The starting design is a nanobody modelled against a mostly helical face of a PilT protein domain protein from Candidatus Levybacteria. It sits with all three CDR loops and part of its framework on the target.

Target sequence: MKKLFLDTNIFLRFFLRDNENQYRDVCRLFAKIEEGNFKPYTSSIVFLELNYVVRNIYKLPIEEVLDYIRAVKEIRGMTVIGKTNTDKAINLYKKYKIKLGDCFIASQLPDEAVLVSYDRDFKKIKEIKSQTPDEIFKELGLLG

Starting design: EVQLVESGGGLVQAGGSLRLSCVASGITSRLYHMAWYRQPPGNERDWVATISDDETYYADSVKGRFTVSRDNAKNTLYLQMNSLEPEDTATYYCWDFGRAIWGQGTLVTVSS

Backbone model:
Amino acid sequence: MKKLFLDTNIFLRFFLRDNENQYRDVCRLFAKIEEGNFKPYTSSIVFLELNYVVRNIYKLPIEEVLDYIRAVKEIRGMTVIGKTNTDKAINLYKKYKIKLGDCFIASQLPDEAVLVSYDRDFKKIKEIKSQTPDEIFKELGLLG
Amino acid sequence: EVQLVESGGGLVQAGGSLRLSCVASGITSRLYHMAWYRQPPGNERDWVATISDDETYYADSVKGRFTVSRDNAKNTLYLQMNSLEPEDTATYYCWDFGRAIWGQGTLVTVSS
């Protein structure tokens, strides 16, 4: 079963629906996860980023953030990673100079997992594989 | 506040059909990603079907027998269940992913 680590912007597209095409792709990805095609992961760092964006950028109350986190935890087969690899994250920052938070997220990927994200900076990290939902569907021939 | 109310459950003979409804009260424009789950007696809650935008997805155990659909004008999610088997006996729940809301459930009993 293919492992997918879901980045913050995947959940933002779904909950806030601020990009219609990306919303549709994320909905399809979630449906494939429900079918059992993928093993989903995310992390507590992603939850903290959700809190920041939802409250500080979209000006929504904490109750929305708590509801979103609960919904993510209830995704079929979801594992939420709490441990970080601080040394790996620091080394990724020194090597690639992308946002430190993104380096921490990249450091948490389970072995052979694909980081699912719309952030192109993750594609700079040679140690990981990063794809958008659309790229995953094209690679697997799941376009219908 | 959005609430989900399932209905249409009941007792049916094997080979029969039922149509479940899930009516959402509240905001109507947010019923784009909805699912049906079921909990057989003494077992875990299992995924049954999802409707996401205009696409539908089904568990292997129900493909060809069950059809999920949505009427946005009525804020209602449907599950048409045909060729029912005793193994389909369960409490059926609807789920709204965007709001993290479950309905209260409707019991379906399929007798042999």

Numbering runs sequentially along each chain and follows no antibody scheme. CDR1 lies by the target's F14, R17 and Y23, while acidic CDR2 residues pair with its R24 and R28. The framework meets target E34 and E35, and CDR3 reaches target F14 and E74. All structures and binding outcomes here come from computation, and none has been measured.

The first mutant combines Y57F in CDR2 with A100L in CDR3. Y57 rests against target A31, K32 and E35, while A100 grazes target D67, R70 and A71. The pair is predicted to be very harmful. No reliable pose emerges, so the lost hydroxyl cannot be separated from the added bulk as a cause.

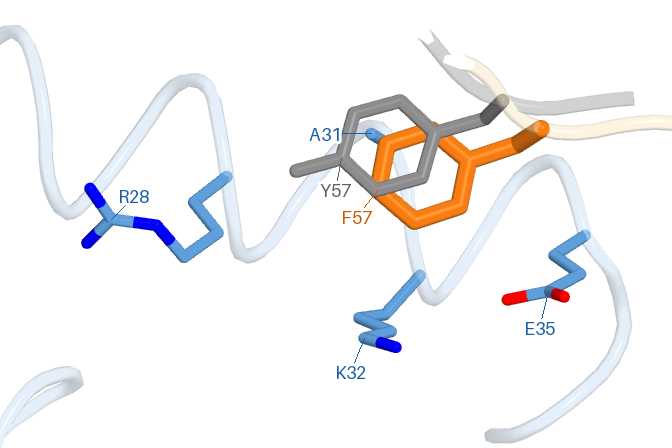
Y57F beside target R28, A31, K32 and E35, with the old side chain in gray, the new one in orange and target residues in blue. Dashes in these pictures mark polar contacts in a single prediction; the discussion ignores those that don't recur across predictions.

The next mutant pairs H33N in CDR1 with Y57Q. H33 contacts target F14, C27 and F30 and hydrogen-bonds to E34, and both old residues touch target A31. This mutant outperforms the start in silico and becomes the baseline. The pose shifts: N33 hydrogen-bonds to target Y23 and the backbone of F14, and Q57 lies against target R28 and A31. Target E34 loses its hydrogen bond with binder T50 and gains one with framework Y37. The new polar contacts may seat the binder better, though neither edit can take sole credit.

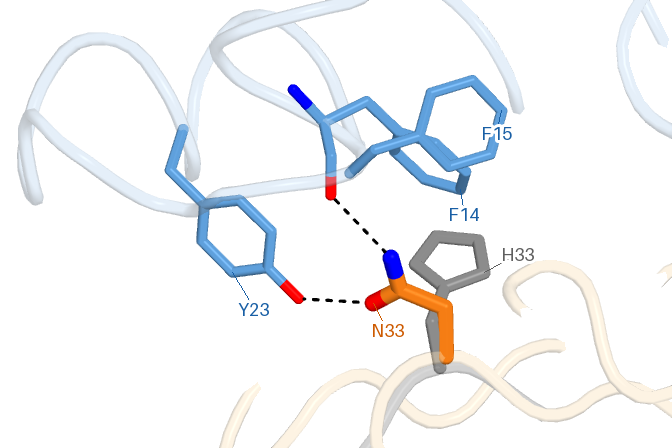
H33N near target F14, F15 and Y23, with the old binder laid onto the new pose.

Q57Y restores tyrosine where the glutamine touches target R28 and A31. It underperforms the baseline by a wide margin in silico. The binder can no longer be placed with confidence, which leaves no contacts to explain the drop.

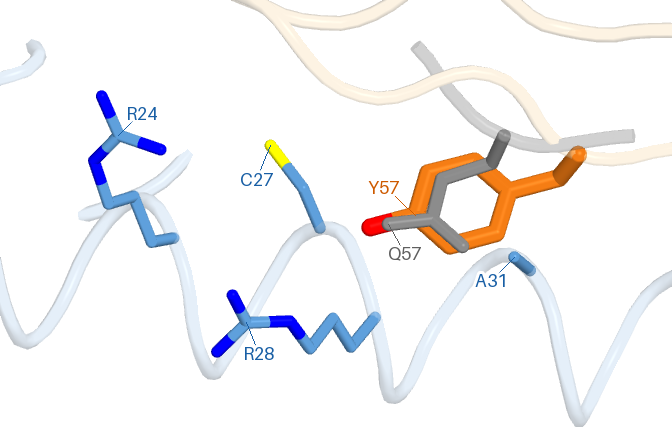
Q57Y with target R24, C27, R28 and A31.

S52A removes the hydroxyl from a CDR2 serine that touches and hydrogen-bonds to target Y23. The edit is predicted to be strongly harmful. There is no dependable pose to inspect, but the hydroxyl may help hold the loop against the target.

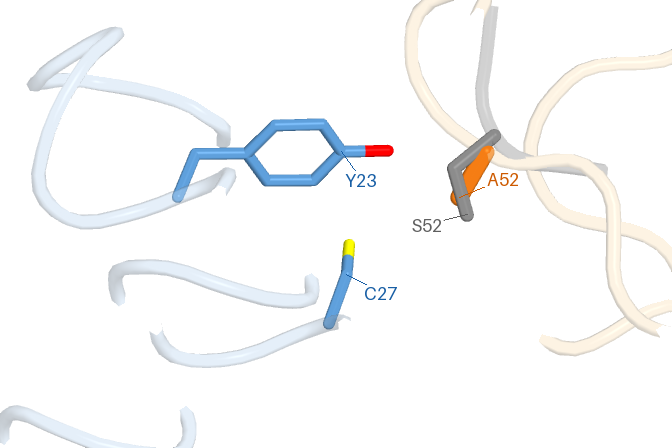
S52A near target Y23 and C27, with the mutant laid onto the earlier design's pose.

Another mutant couples S52A, at that same Y23 contact, with G98A, at a CDR3 glycine that brushes target D67 and Y68. In silico it underperforms badly, again without a trustworthy pose. S52A alone was enough for a large loss, so little can be said about G98A.

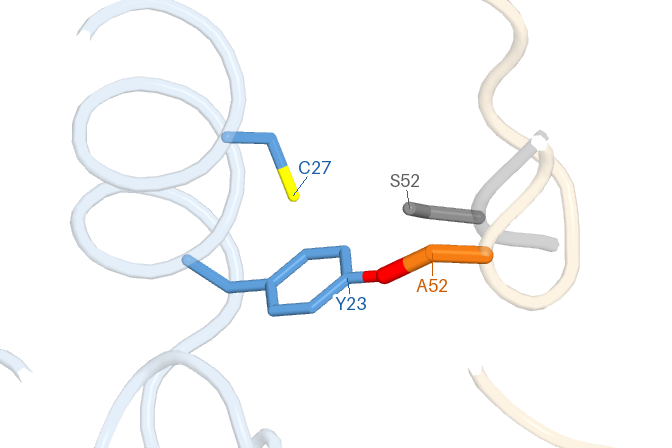
S52A with target Y23 and C27.

Y32L replaces a CDR1 tyrosine that makes only glancing contact with target R17. It is predicted to be helpful and joins the baseline. L32 settles against both R17 and Y23 of the target, suggesting that a compact aliphatic side chain fits by the arginine stem and aromatic ring better than tyrosine does.

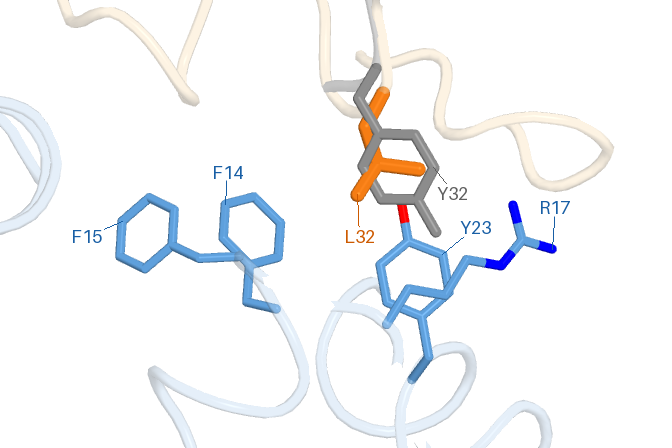
Y32L among target F14, F15, R17 and Y23.

With L32 in place, Q57Y is tried again, the glutamine still lying on target R28 and A31. This time the mutant outperforms the baseline in silico, and the edit is kept. The ring retains both contacts and adds target C27, which binder S52 now touches too. Target R17 loses a salt bridge to binder D54 and ends up near binder R30. Broader coverage of the helix plausibly helps, but the opposite result before Y32L shows that the benefit depends on the rest of the binder.

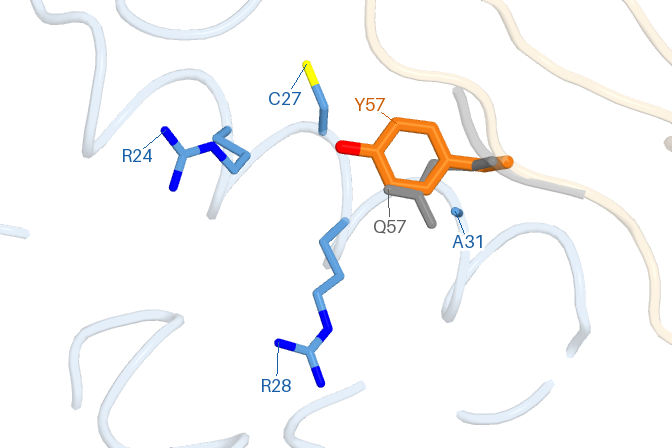
Q57Y alongside target R24, C27, R28 and A31.

N33G removes the side chain that nestles against target F14 and Y23 and hydrogen-bonds to both. The change is predicted to be severely harmful, and no convincing pose is found. Glycine probably costs the loop an anchor while also making it more flexible.

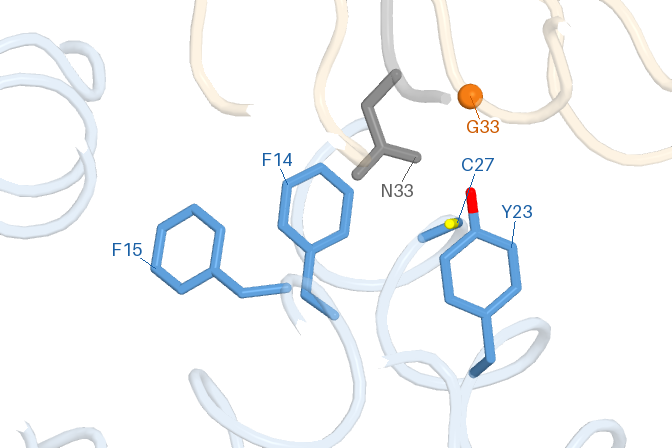
N33G near target F14, F15, Y23 and C27.

R99G replaces a CDR3 arginine that only skims target D67. The mutant greatly underperforms in silico. G99 skims the same residue, but contacts change elsewhere. Binder R30 leaves target R17 for a salt bridge with E64, and binder D53 approaches the like-charged target E20. Binder S52 loses contact with target Y23, and binder D60 loses its backbone hydrogen bond with target E35. The arginine may therefore matter indirectly, through loop shape or overall charge.

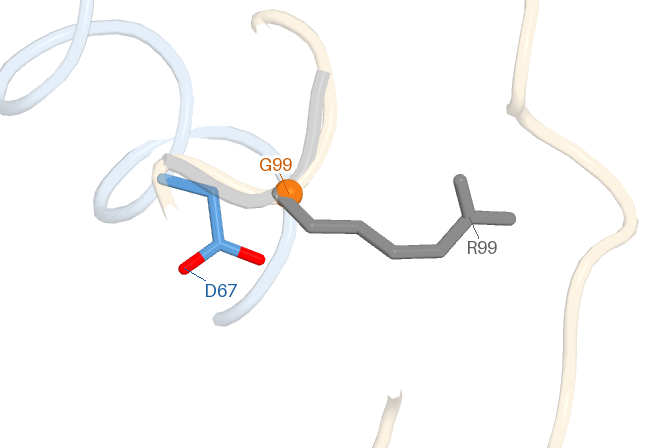
R99G beside target D67.

R30S removes a positive charge in CDR1 that sits close to target R17, itself positive. The edit is predicted to be harmful. S30 makes no lasting contact, binder D53 nears target E20, and binder D60 lets go of target E35. These changes may outweigh any relief from repulsion.

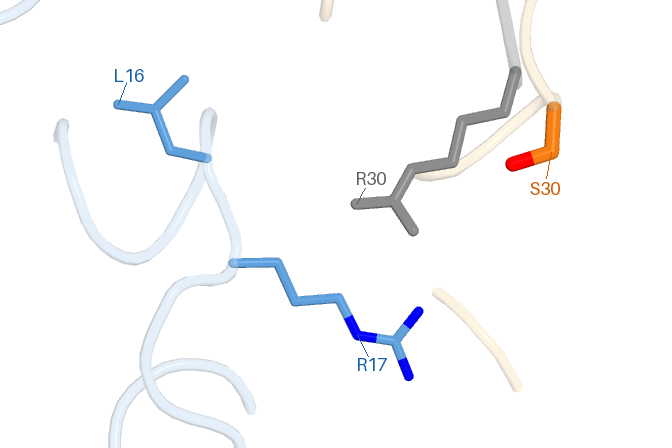
R30S beside target L16 and R17.

F97Y adds a hydroxyl to the CDR3 ring that leans on target F14. The mutant outperforms the baseline in silico and takes its place. Y97 leans on the same residue and gains no new partner, so the contacts do not explain the improvement.

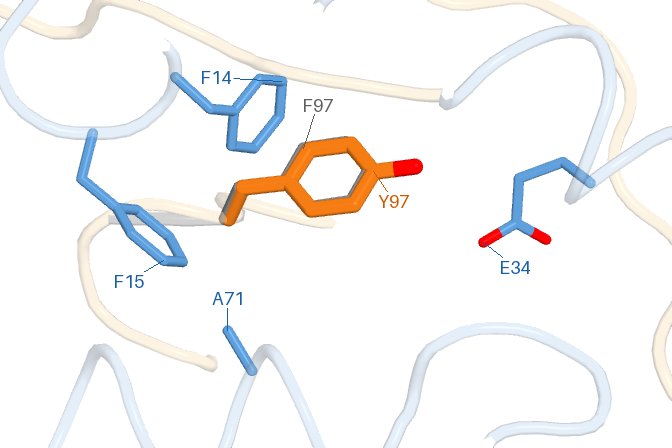
F97Y among target F14, F15, E34 and A71.

E55D and Y57F come together in CDR2, where E55 forms a salt bridge with target R24 and Y57 covers target C27, R28 and A31. The pair is predicted to be harmless but brings no gain, and the baseline stands. D55 keeps the salt bridge and F57 covers the same patch, suggesting that the ring matters more than the hydroxyl at position 57 in this pose.

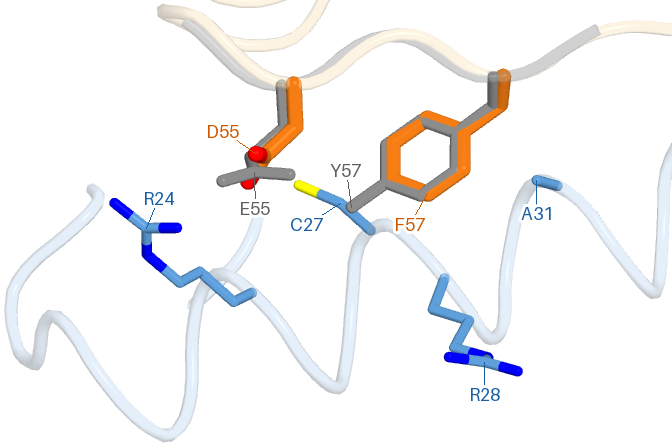
Y57F and E55D with target R24, C27, R28 and A31.

S52D puts a carboxylate where the serine fits against target Y23 and C27. It underperforms heavily in silico. D52 forms a salt bridge with target R24, but the pose shifts and binder L32 comes away from target R17 and Y23. The new ion pair apparently cannot make up for the disturbed fit.

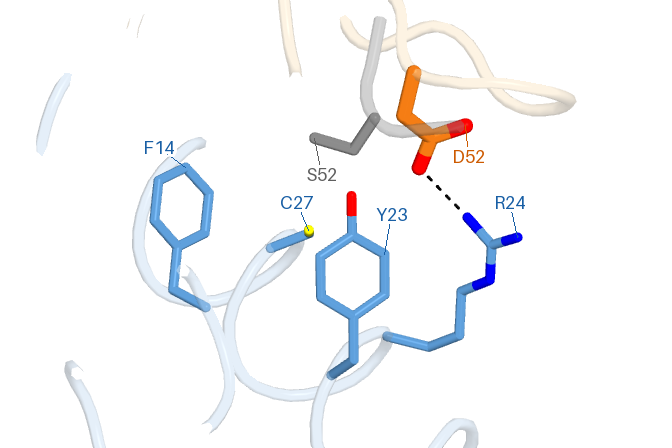
S52D near target F14, Y23, R24 and C27.

S52V brings a branched, nonpolar side chain to the same spot by target Y23 and C27. This edit is predicted to be highly harmful and yields no credible pose. Taken with alanine and aspartate, it suggests that the site needs serine's combination of small size and uncharged polarity.

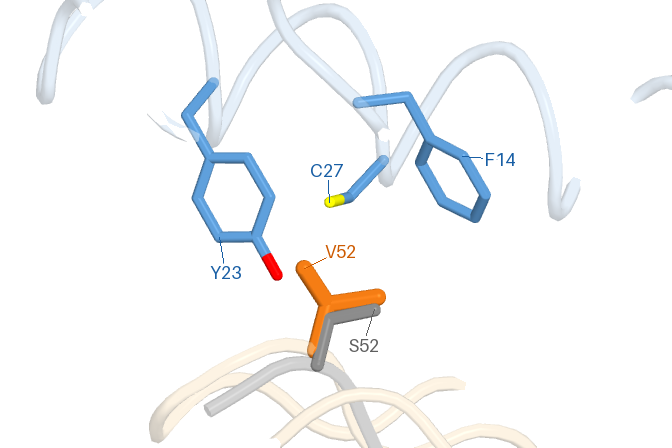
S52V near target F14, Y23 and C27, with the mutant laid onto the earlier design's pose.

E55Q neutralizes the glutamate that lies along target R24 and pairs with its charge. It is predicted to be harmless, about level with the baseline, and is not carried forward. Q55 still touches R24 without the salt bridge, while binder N33 and S52 lose some contact with target Y23. The charge at position 55 appears dispensable.

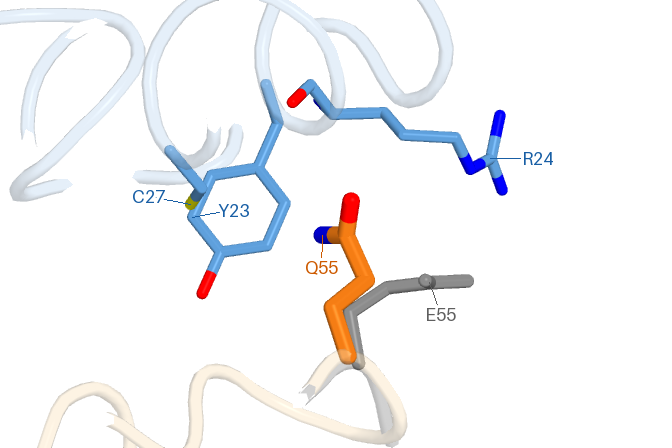
E55Q with target Y23, R24 and C27.

N33H and S52A change both the asparagine bonded to target F14 and Y23 and the serine against target Y23 and C27. In silico the mutant underperforms the baseline by a large margin. H33 preserves the asparagine's contacts, hydrogen bonds included, but A52 hardly reaches the serine's partners, and binder L32 loses target R17 and Y23. The earlier S52A result makes alanine the likelier cause, although histidine may contribute.

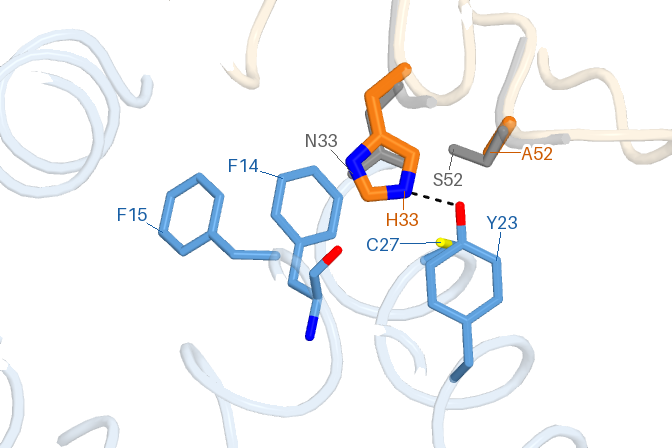
N33H and S52A among target F14, F15, Y23 and C27.

The best design overall carries Y32L, H33N and F97Y, with position 57 back at its original tyrosine. It far outperforms the start in silico, and its interface is predicted with confidence.

Final design: EVQLVESGGGLVQAGGSLRLSCVASGITSRLLNMAWYRQPPGNERDWVATISDDETYYADSVKGRFTVSRDNAKNTLYLQMNSLEPEDTATYYCWDYGRAIWGQGTLVTVSS

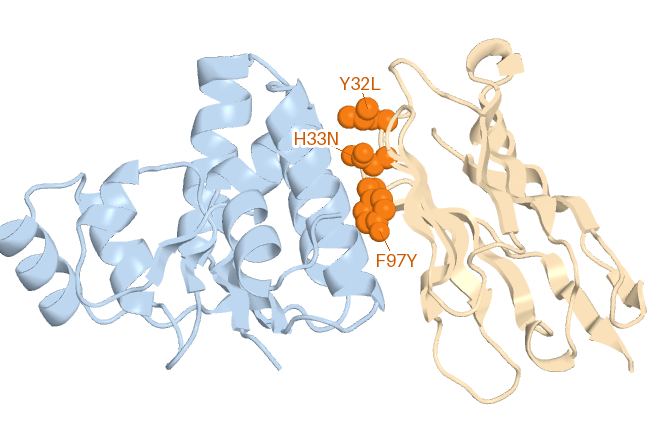
The final complex, with the target in pale blue, the binder in pale orange and the side chains that differ from the start as orange spheres.

The predictions favor a binder that fits closely around target F14, R17, Y23 and C27. That means leucine at binder position 32, asparagine at 33 to hydrogen-bond with target Y23 and the F14 backbone, serine at 52, and tyrosine at 97 against F14. Once L32 is present, they favor an aromatic ring at 57 over target C27, R28 and A31. Position 55, by target R24, accepts an acid or a neutral amide.

The modelled interface also includes binder Y37, W47 and D60 around target E34 and E35, binder D53 paired with target R17, and binder W95 on target A71 and E74, though no edit tests these. The predictions argue against alanine, valine or aspartate at 52, glycine at 33 or 99, and serine at 30. Here they favor preserving the fit of CDR1 and CDR2 over adding a salt bridge or removing an apparent charge clash.